# Mutations in a nanobody designed against ribosomal protein uL18

The target is the bacterial large ribosomal subunit protein uL18.

Target sequence: MKLNKNKNIIKLLNKKNLPILKVFRSLTNIYSQVIDDKGKVLVSSNSLKLKNVSKNDQAVYVGNDIAEKCLNKKIKQVVFDRGSFRYIGRIKTLADSARSKGLKI

Starting nanobody, numbered sequentially along the chain: QVQLQESGGGLVQPGGSLRLSCAASGSTSGIIMMGWYRQVPGKERELVATIFRDGTTYFADSARGRFTISRGNAKNTVYLQMNNLKPEDTAVYYCWSLSPSYGYRGTWGQGTQVTVSS

The two are predicted to dock like this:
Amino acid sequence: MKLNKNKNIIKLLNKKNLPILKVFRSLTNIYSQVIDDKGKVLVSSNSLKLKNVSKNDQAVYVGNDIAEKCLNKKIKQVVFDRGSFRYIGRIKTLADSARSKGLKI
Amino acid sequence: QVQLQESGGGLVQPGGSLRLSCAASGSTSGIIMMGWYRQVPGKERELVATIFRDGTTYFADSARGRFTISRGNAKNTVYLQMNNLKPEDTAVYYCWSLSPSYGYRGTWGQGTQVTVSS
């Protein structure tokens, strides 16, 4: 029931068929993808190559990196999809970092 | 590889200002981001601010609006300007950097104490 409300909200906000920024996290890493309205991955970023880097810095790096890749492809605005993760901690940090780079979320 | 040296810590009254410096030496040409953490005894290190090579910045909520971060390109130095300091800003402040040299490795400095009290 609650998951259905989130999907309805995302569909409402994405009336312009903007690309969707999806974010995933694990115990040790964070991942992001920007996907078009047909499911094609346009750009992606993750923390897998980072060594001796805190989880928060991983999120700052990935947020900055995914935003840069978006802007390089002329993608200036996305709809944020946190999936089942709460909008706190590393998820929020990634989004805030991407906004700081200039991506409209 | 990369060595980081913090300076500028000290004792300041509430409402005061301090400027922290972090000088990077060694294999510095590849540094892609630098920043500041702080740590109160008994707690985990807390991210404060980050600056990327292109000048883009990020601030944690606790620092946003009161702190600024900047880079001195000629010196491989990053500055944290801390204004309107409060007792809760008391901590050891650590410089941190990320470099692609030897596989995107993060590096920490030794820390500098900031104490805000009347």
């Amino acid at each position: 029931m609650k998951l259905n409300k989130n999907k309805n909200i995302i569909k409402l906000l994405n009336k312009k068929n903007l690309p969707i920024l999806k974010v995933f996290r694990s115990l040790t890493n964070i991942y992001s993808q920007v996907i078009d309205d047909k499911g094609k991955v346009l750009v992606s970023s993750n923390s897998l190559k980072l060594k001796n880097v805190s989880k928060n810095d991983q999120a700052v790096y990935v947020g900055n990196d995914i935003a840069e890749k978006c802007l390089n492809k002329k993608i200036k605005q996305v709809v944020f999809d946190r999936g089942s993760f709460r909008y706190i901690g590393r998820i929020k940090t990634l989004a805030d970092s991407a906004r700081s780079k200039g991506l409209k979320i | 590889q990369v060595q980081l040296q913090e300076s500028g810590g000290g004792l300041v009254q509430p409402g005061g200002s301090l400027r922290l410096s972090c000088a990077a030496s060694g294999s510095t040409s590849g540094i892609i981001m630098m920043g500041w953490y702080r740590q109160v005894p008994g707690k985990e290190r807390e991210l404060v601010a980050t600056i990327f090579r292109d000048g883009t910045t990020y601030f944690a909520d606790s620092a946003r609006g009161r702190f600024t971060i900047s880079r001195g390109n000629a010196k491989n130095t990053v500055y944290l300007q801390m204004n309107n300091l409060k007792p809760e800003d008391t901590a050891v402040y650590y410089c941190w950097s990320l470099s692609p040299s030897y596989g995107y490795r993060g590096t920490w400095g030794q820390g500098t104490q900031v104490t805000v009290s009347s």

The structures and binding effects described here may be plausible, but all are computed and none is measured.

1. The variant with T28I in CDR1 and G106Y in CDR3 is favored by the calculation and becomes the best design so far. Binder G106 made only backbone hydrogen bonds, with target K51 and N52. Tyrosine gives these up, but lies against target V53 and D57 and hydrogen-bonds to target S54 and D57. Binder position 28 has no steady contact either way, so the tyrosine is the likelier cause, although it is not tested alone.

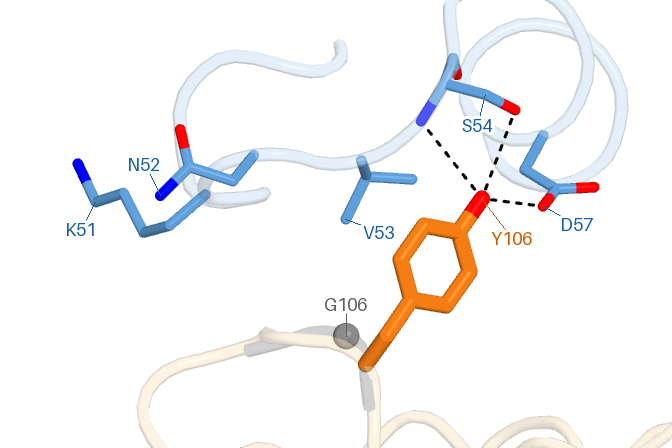
Binder G106Y beside target K51, N52, V53, S54 and D57, with the old side chain in gray, the new one in orange and target residues in blue. Throughout, dashed lines are the polar contacts of just the one model drawn; the discussion ignores those that don't recur across predictions.

2. With T50M in CDR2 and L98F in CDR3, predicted affinity falls sharply, and neither mutation is kept. Binder T50 rested on target V60, while binder L98 only grazed target L50 and V53. Both replacements are larger and may crowd the interface, but the variant cannot be placed reliably on the target.

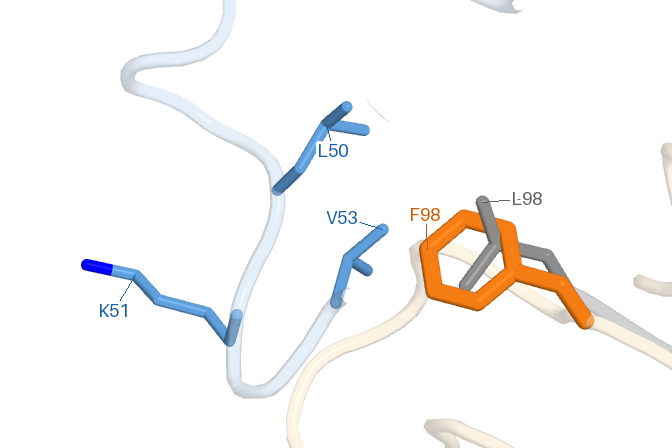
Binder L98F near target L50, K51 and V53.

3. T57D in CDR2 with G103D in CDR3 is predicted to be advantageous, and both are carried forward. Before and after, binder position 57 only brushes target S100, and position 103 is just as marginal beside target K49 and K51. An aspartate near these lysines could supply electrostatic attraction. Small shifts elsewhere include binder T56 settling against target S100, but the contacts do not clearly explain the gain.

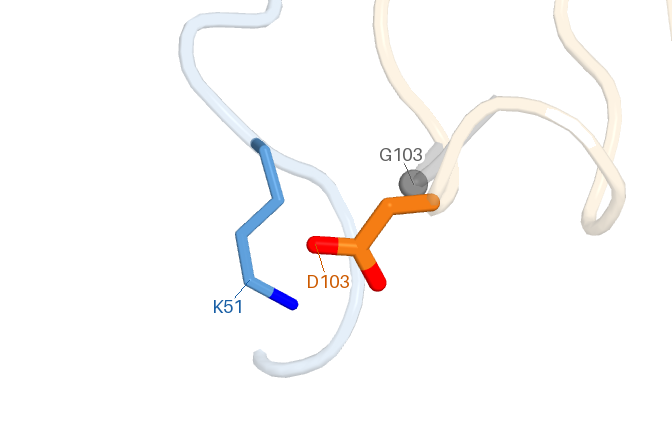
Binder G103D near target K51.

4. Combining M33Y in CDR1 with Y104L in CDR3 is strongly disfavored by the calculation. Binder M33 covered target V60 and Y61 on a helix. Binder Y104 lay along target K49 and L50 in a loop, with a backbone hydrogen bond to target K51. No dependable binding arrangement emerges, so either added bulk at 33 or the loss of the ring at 104 could be responsible.

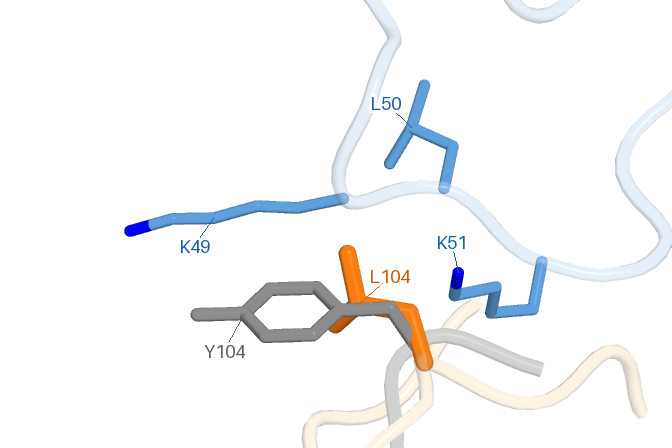
Binder Y104L beside target K49, L50 and K51.

5. The variant carrying I32R in CDR1 and T56I in CDR2 comes out behind in the prediction. Like the isoleucine before it, binder R32 touches target Y61, and it adds a hydrogen bond to target N64 and salt bridges to target D65 and E68. Binder I56 stays against target S100 and K101. However, binder M33 and T50 leave target V60, and binder F52 leaves target Y61. Exposed salt bridges may be poor compensation for this lost packing.

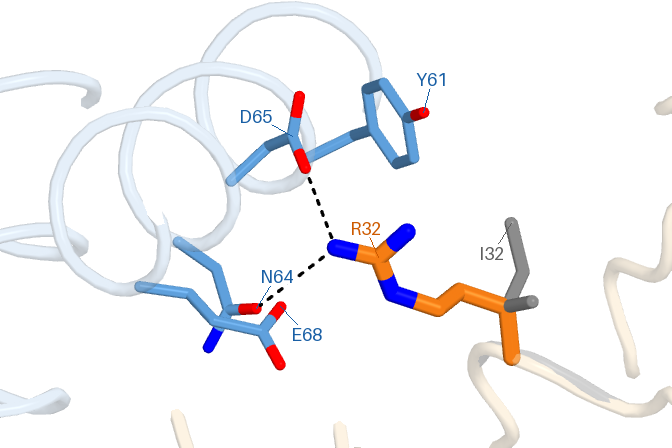
Binder I32R with target Y61, N64, D65 and E68.

6. For F52L and T56S, both in CDR2, predicted affinity falls, and the pair is set aside. Binder F52 spanned target V60, Y61 and N64, whereas leucine no longer reaches Y61. Serine at binder position 56 trades contact with target S100 and K101 for a hydrogen bond to target N64. Hydrogen bonds also appear nearby, but apparently do not make up for the smaller side chains.

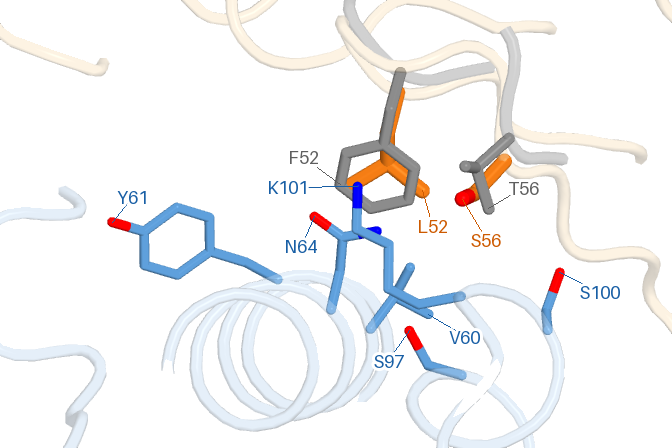
Binder F52L and T56S among target V60, Y61, N64, S97, S100 and K101.

7. T56S together with Y106D is predicted to be highly damaging. Binder S56 again bonds to target N64, this time keeping contact with target K101. Binder D106 loses the tyrosine's contact with target V53 and its hydrogen bonds to target S54 and D57, and merely skims target N52. Aspartate is short and shares the charge of target D57, which probably explains why this variant fares worse than the previous one with T56S.

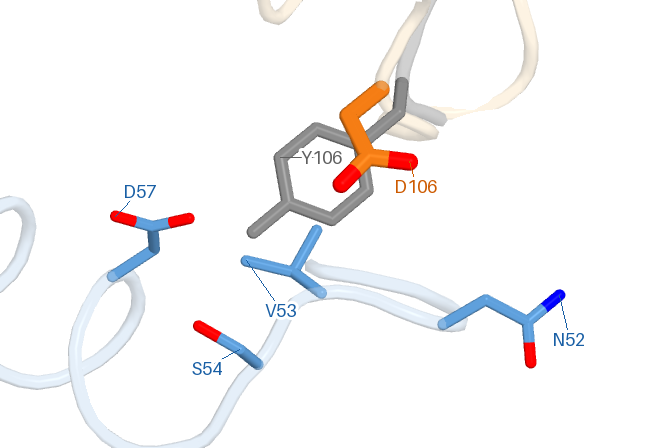
Binder Y106D near target N52, V53, S54 and D57.

8. F52L paired with L98I is predicted to be tolerated, with no clear change, and the best design so far stands. Binder L52 keeps only target N64 from the phenylalanine's contacts, while isoleucine at binder position 98 meets target V53 as leucine did. Unless L98I offsets a loss, the phenylalanine contributes little over leucine, which points to T56S as a liability in variant 6.

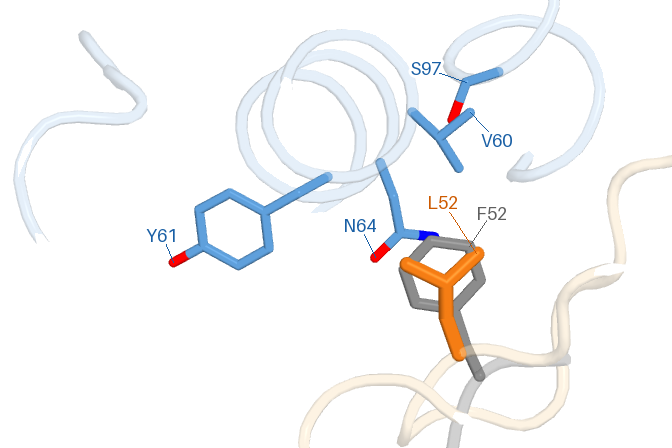
Binder F52L near target V60, Y61, N64 and S97.

9. With D54Q and Y58F in CDR2, the design comes out far behind in the prediction. Binder D54 formed a salt bridge with target K101, which neutral glutamine hardly contacts. Binder F58 keeps the tyrosine's contacts with target V60, T93, D96 and S97. The lost charge pair is the more visible explanation, although the missing hydroxyl may also matter.

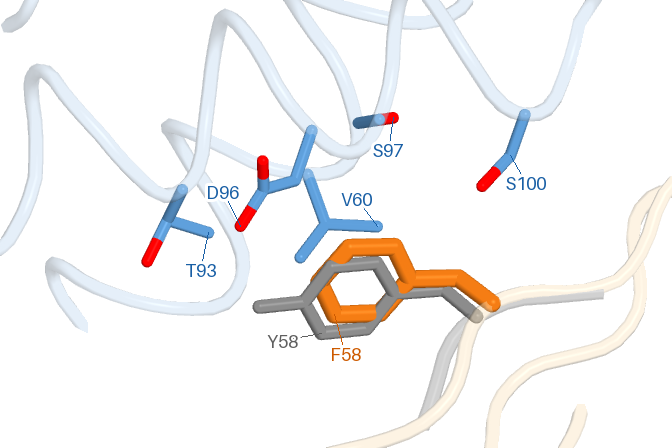
Binder Y58F against target V60, T93, D96, S97 and S100.

10. When F52W in CDR2 is combined with Y102E in CDR3, predicted affinity rises, and this becomes the best design so far. The larger ring of binder W52 leaves target V60, keeps target Y61 and N64, and extends to target D65, E68 and K101. Unlike phenylalanine, it can donate a hydrogen bond, here to target E68. Binder R53 gains a salt bridge to target E68, and binder T56 a hydrogen bond to target K101. Binder position 102 makes no steady contact, so tryptophan is the likelier contributor.

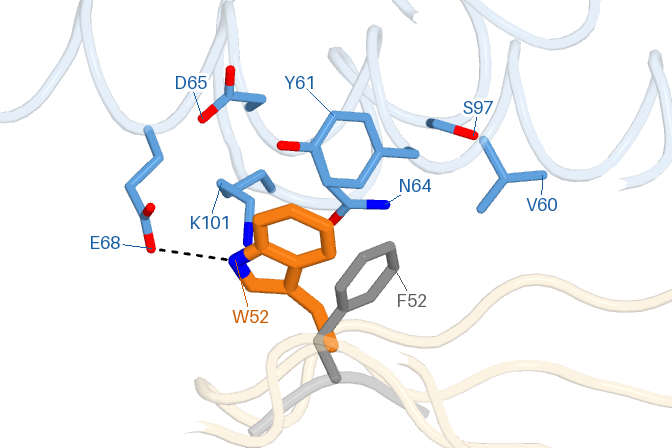
Binder F52W among target V60, Y61, N64, D65, E68, S97 and K101.

11. The reversion W52F, made with R105Y in CDR3, is disfavored by the calculation. Binder F52 returns to target V60, Y61 and N64, and the polar links of binder positions 52, 53 and 56 to target E68 and K101 disappear. Binder Y105 removes a like-charge pairing with target K51, but also loses the arginine's packing there. The result supports a role for tryptophan without isolating it.

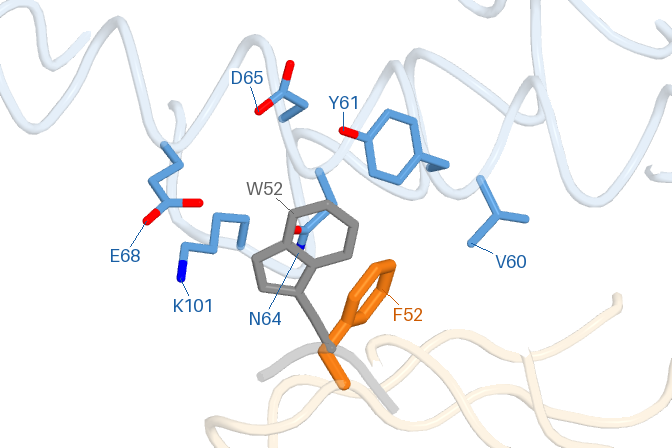
Binder W52F near target V60, Y61, N64, D65, E68 and K101.

12. T50R with Y58F lowers predicted affinity steeply. Binder T50 and Y58 both lay against target V60, with Y58 also reaching target T93. The variant has no trustworthy modelled position on the target. A long, charged arginine plausibly fits badly against valine, and methionine at this position also accompanied a large drop. Y58F, however, was itself part of another large drop.

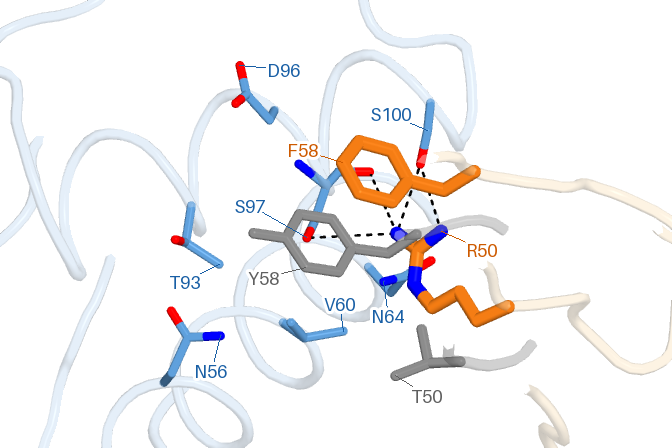
Binder T50R and Y58F near target N56, V60, N64, T93, D96, S97 and S100.

13. The pair T56I and L98M is strongly disfavored by the calculation. Binder I56 still touches target S100 and K101, but lacks the hydroxyl through which threonine bonded to K101. Binder M98 adds target L50 to its contact with target V53, while binder T50 loses target V60. That loss also accompanied T56I in variant 5, suggesting that isoleucine disturbs how CDR2 sits.

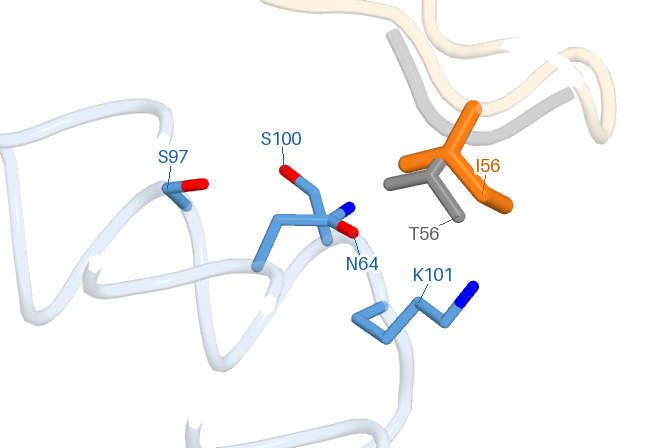
Binder T56I beside target N64, S97, S100 and K101.

14. For T56L with Y106F, the predicted effect is severely damaging. Each mutation removes a hydroxyl from the binder: T56 was hydrogen-bonded to target K101, and Y106 to target S54 and D57. Nonpolar replacements could leave these partners unsatisfied, but the modelled complex is too uncertain to show which loss matters more.

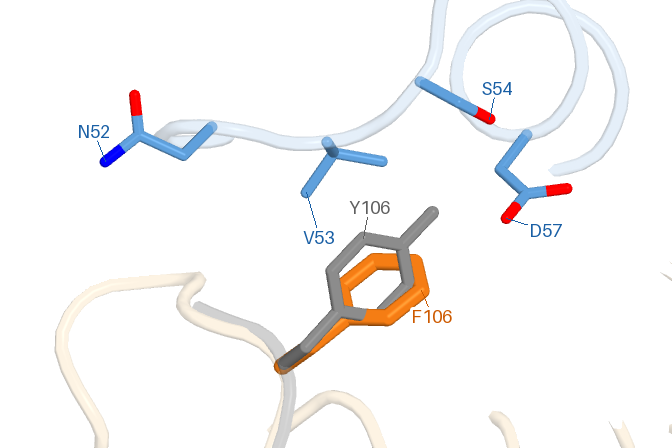
Binder Y106F near target N52, V53, S54 and D57, with the variant laid onto the earlier design's pose.

15. D54Y with Y106N comes out well behind in the prediction. Tyrosine at binder position 54 cannot keep the salt bridge to target K101. Asparagine at binder position 106 is polar, but probably too short to cover target V53 while reaching target S54 and D57. Both explanations are tentative, because the calculation finds no convincing placement for the variant.

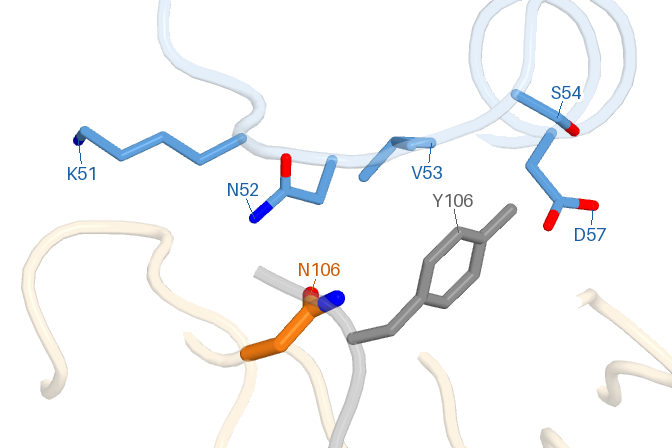
Binder Y106N near target K51, N52, V53, S54 and D57.

16. With W52T and R53Y in CDR2, predicted affinity falls by a wide margin. Binder T52 retains only target N64 from the tryptophan's broad footprint. Binder Y53 has no steady contact where arginine paired with target E68, and binder T56 loses its hydrogen bond to target K101. The variant thus gives up both surface coverage and polar links, which likely accounts for the drop.

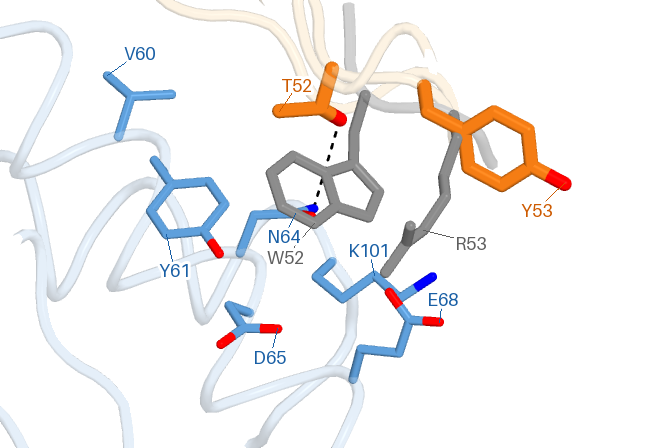
Binder W52T and R53Y near target V60, Y61, N64, D65, E68 and K101.

17. D54E combined with L98V is predicted to be very damaging. Binder E54 preserves the salt bridge to target K101 and, like aspartate, sits near the negative charge of target E68. Binder T56, however, loses its contact with target S100 and its hydrogen bond to target K101, and the shorter binder V98 scarcely reaches target V53. Side-chain length may therefore matter even when chemical character is conserved.

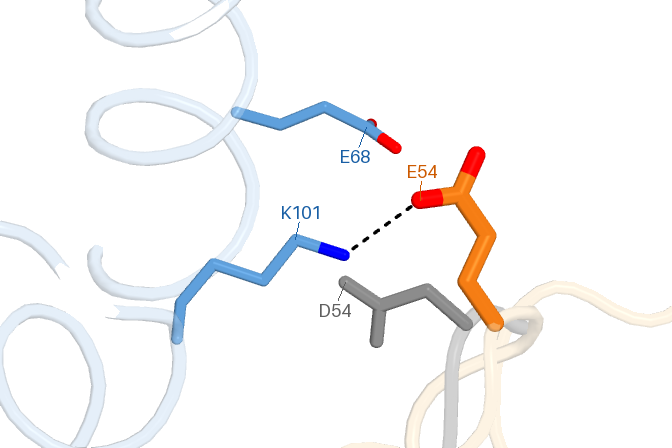
Binder D54E with target E68 and K101.

18. T56S with Y104D is heavily disfavored by the calculation, and neither is kept. Binder T56 lay against target S100 and K101, and binder Y104 against target K49 and L50. Aspartate might seem suited to this lysine-rich loop, but it offers little surface for leucine or for the hydrocarbon stem of lysine. No reliable complex is obtained, and T56S may share responsibility.

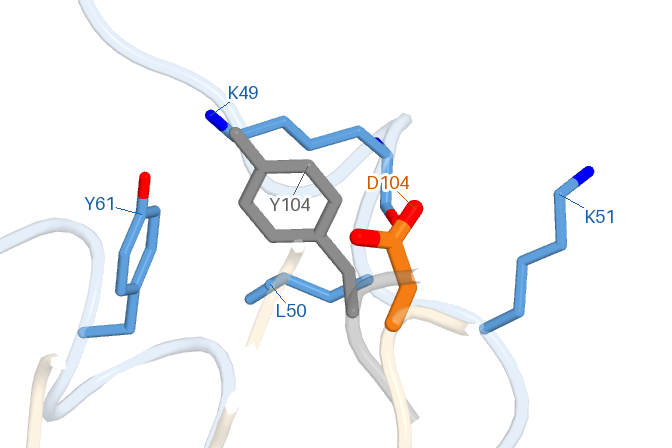
Binder Y104D near target K49, L50, K51 and Y61.

The best design overall is variant 10, which comes out far ahead of the starting nanobody in the prediction and has a confidently modelled interface. It carries T28I, F52W, T57D, Y102E, G103D and G106Y.

Final sequence: QVQLQESGGGLVQPGGSLRLSCAASGSISGIIMMGWYRQVPGKERELVATIWRDGTDYFADSARGRFTISRGNAKNTVYLQMNNLKPEDTAVYYCWSLSPSEDYRYTWGQGTQVTVSS

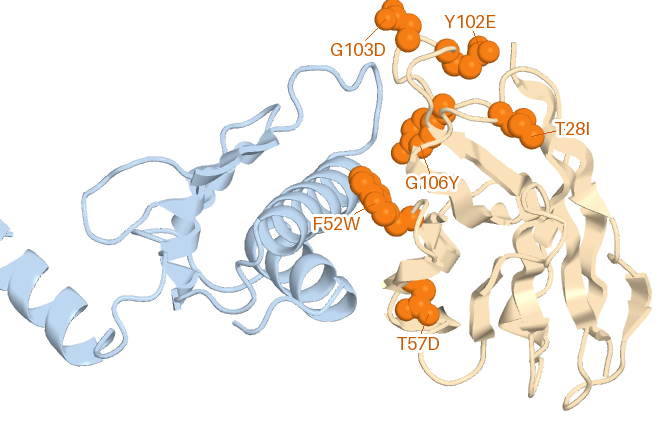
The final complex, with the target in pale blue, the binder in pale orange and the side chains that differ from the start as orange spheres.

The predictions favor a binder that covers both the target's helical face and its loop from K49 to S54. On the helices, they favor tryptophan at binder position 52, spanning target Y61 to E68 and reaching K101, with binder R53 paired to target E68. Target K101 is best served by a short acid at binder position 54 and threonine at 56. Binder T50 and Y58 cover target V60, and binder I32 and M33 cover target Y61.

At the loop, the predictions favor tyrosine at binder position 106, whose ring meets target V53 and which joins framework Y37 in hydrogen-bonding to target S54 and D57. They also favor an aromatic residue at 104 against target K49 and L50, and leucine or perhaps isoleucine at 98. Binder D103 forms a salt bridge with target K51 in the final model.

Because the mutations come in pairs, these individual preferences remain inferences. The predictions argue against enlarging binder position 50, replacing D54 or T56 even conservatively, losing the tyrosines at 58, 104 and 106, and gaining salt bridges at the expense of packing around target V60 and Y61.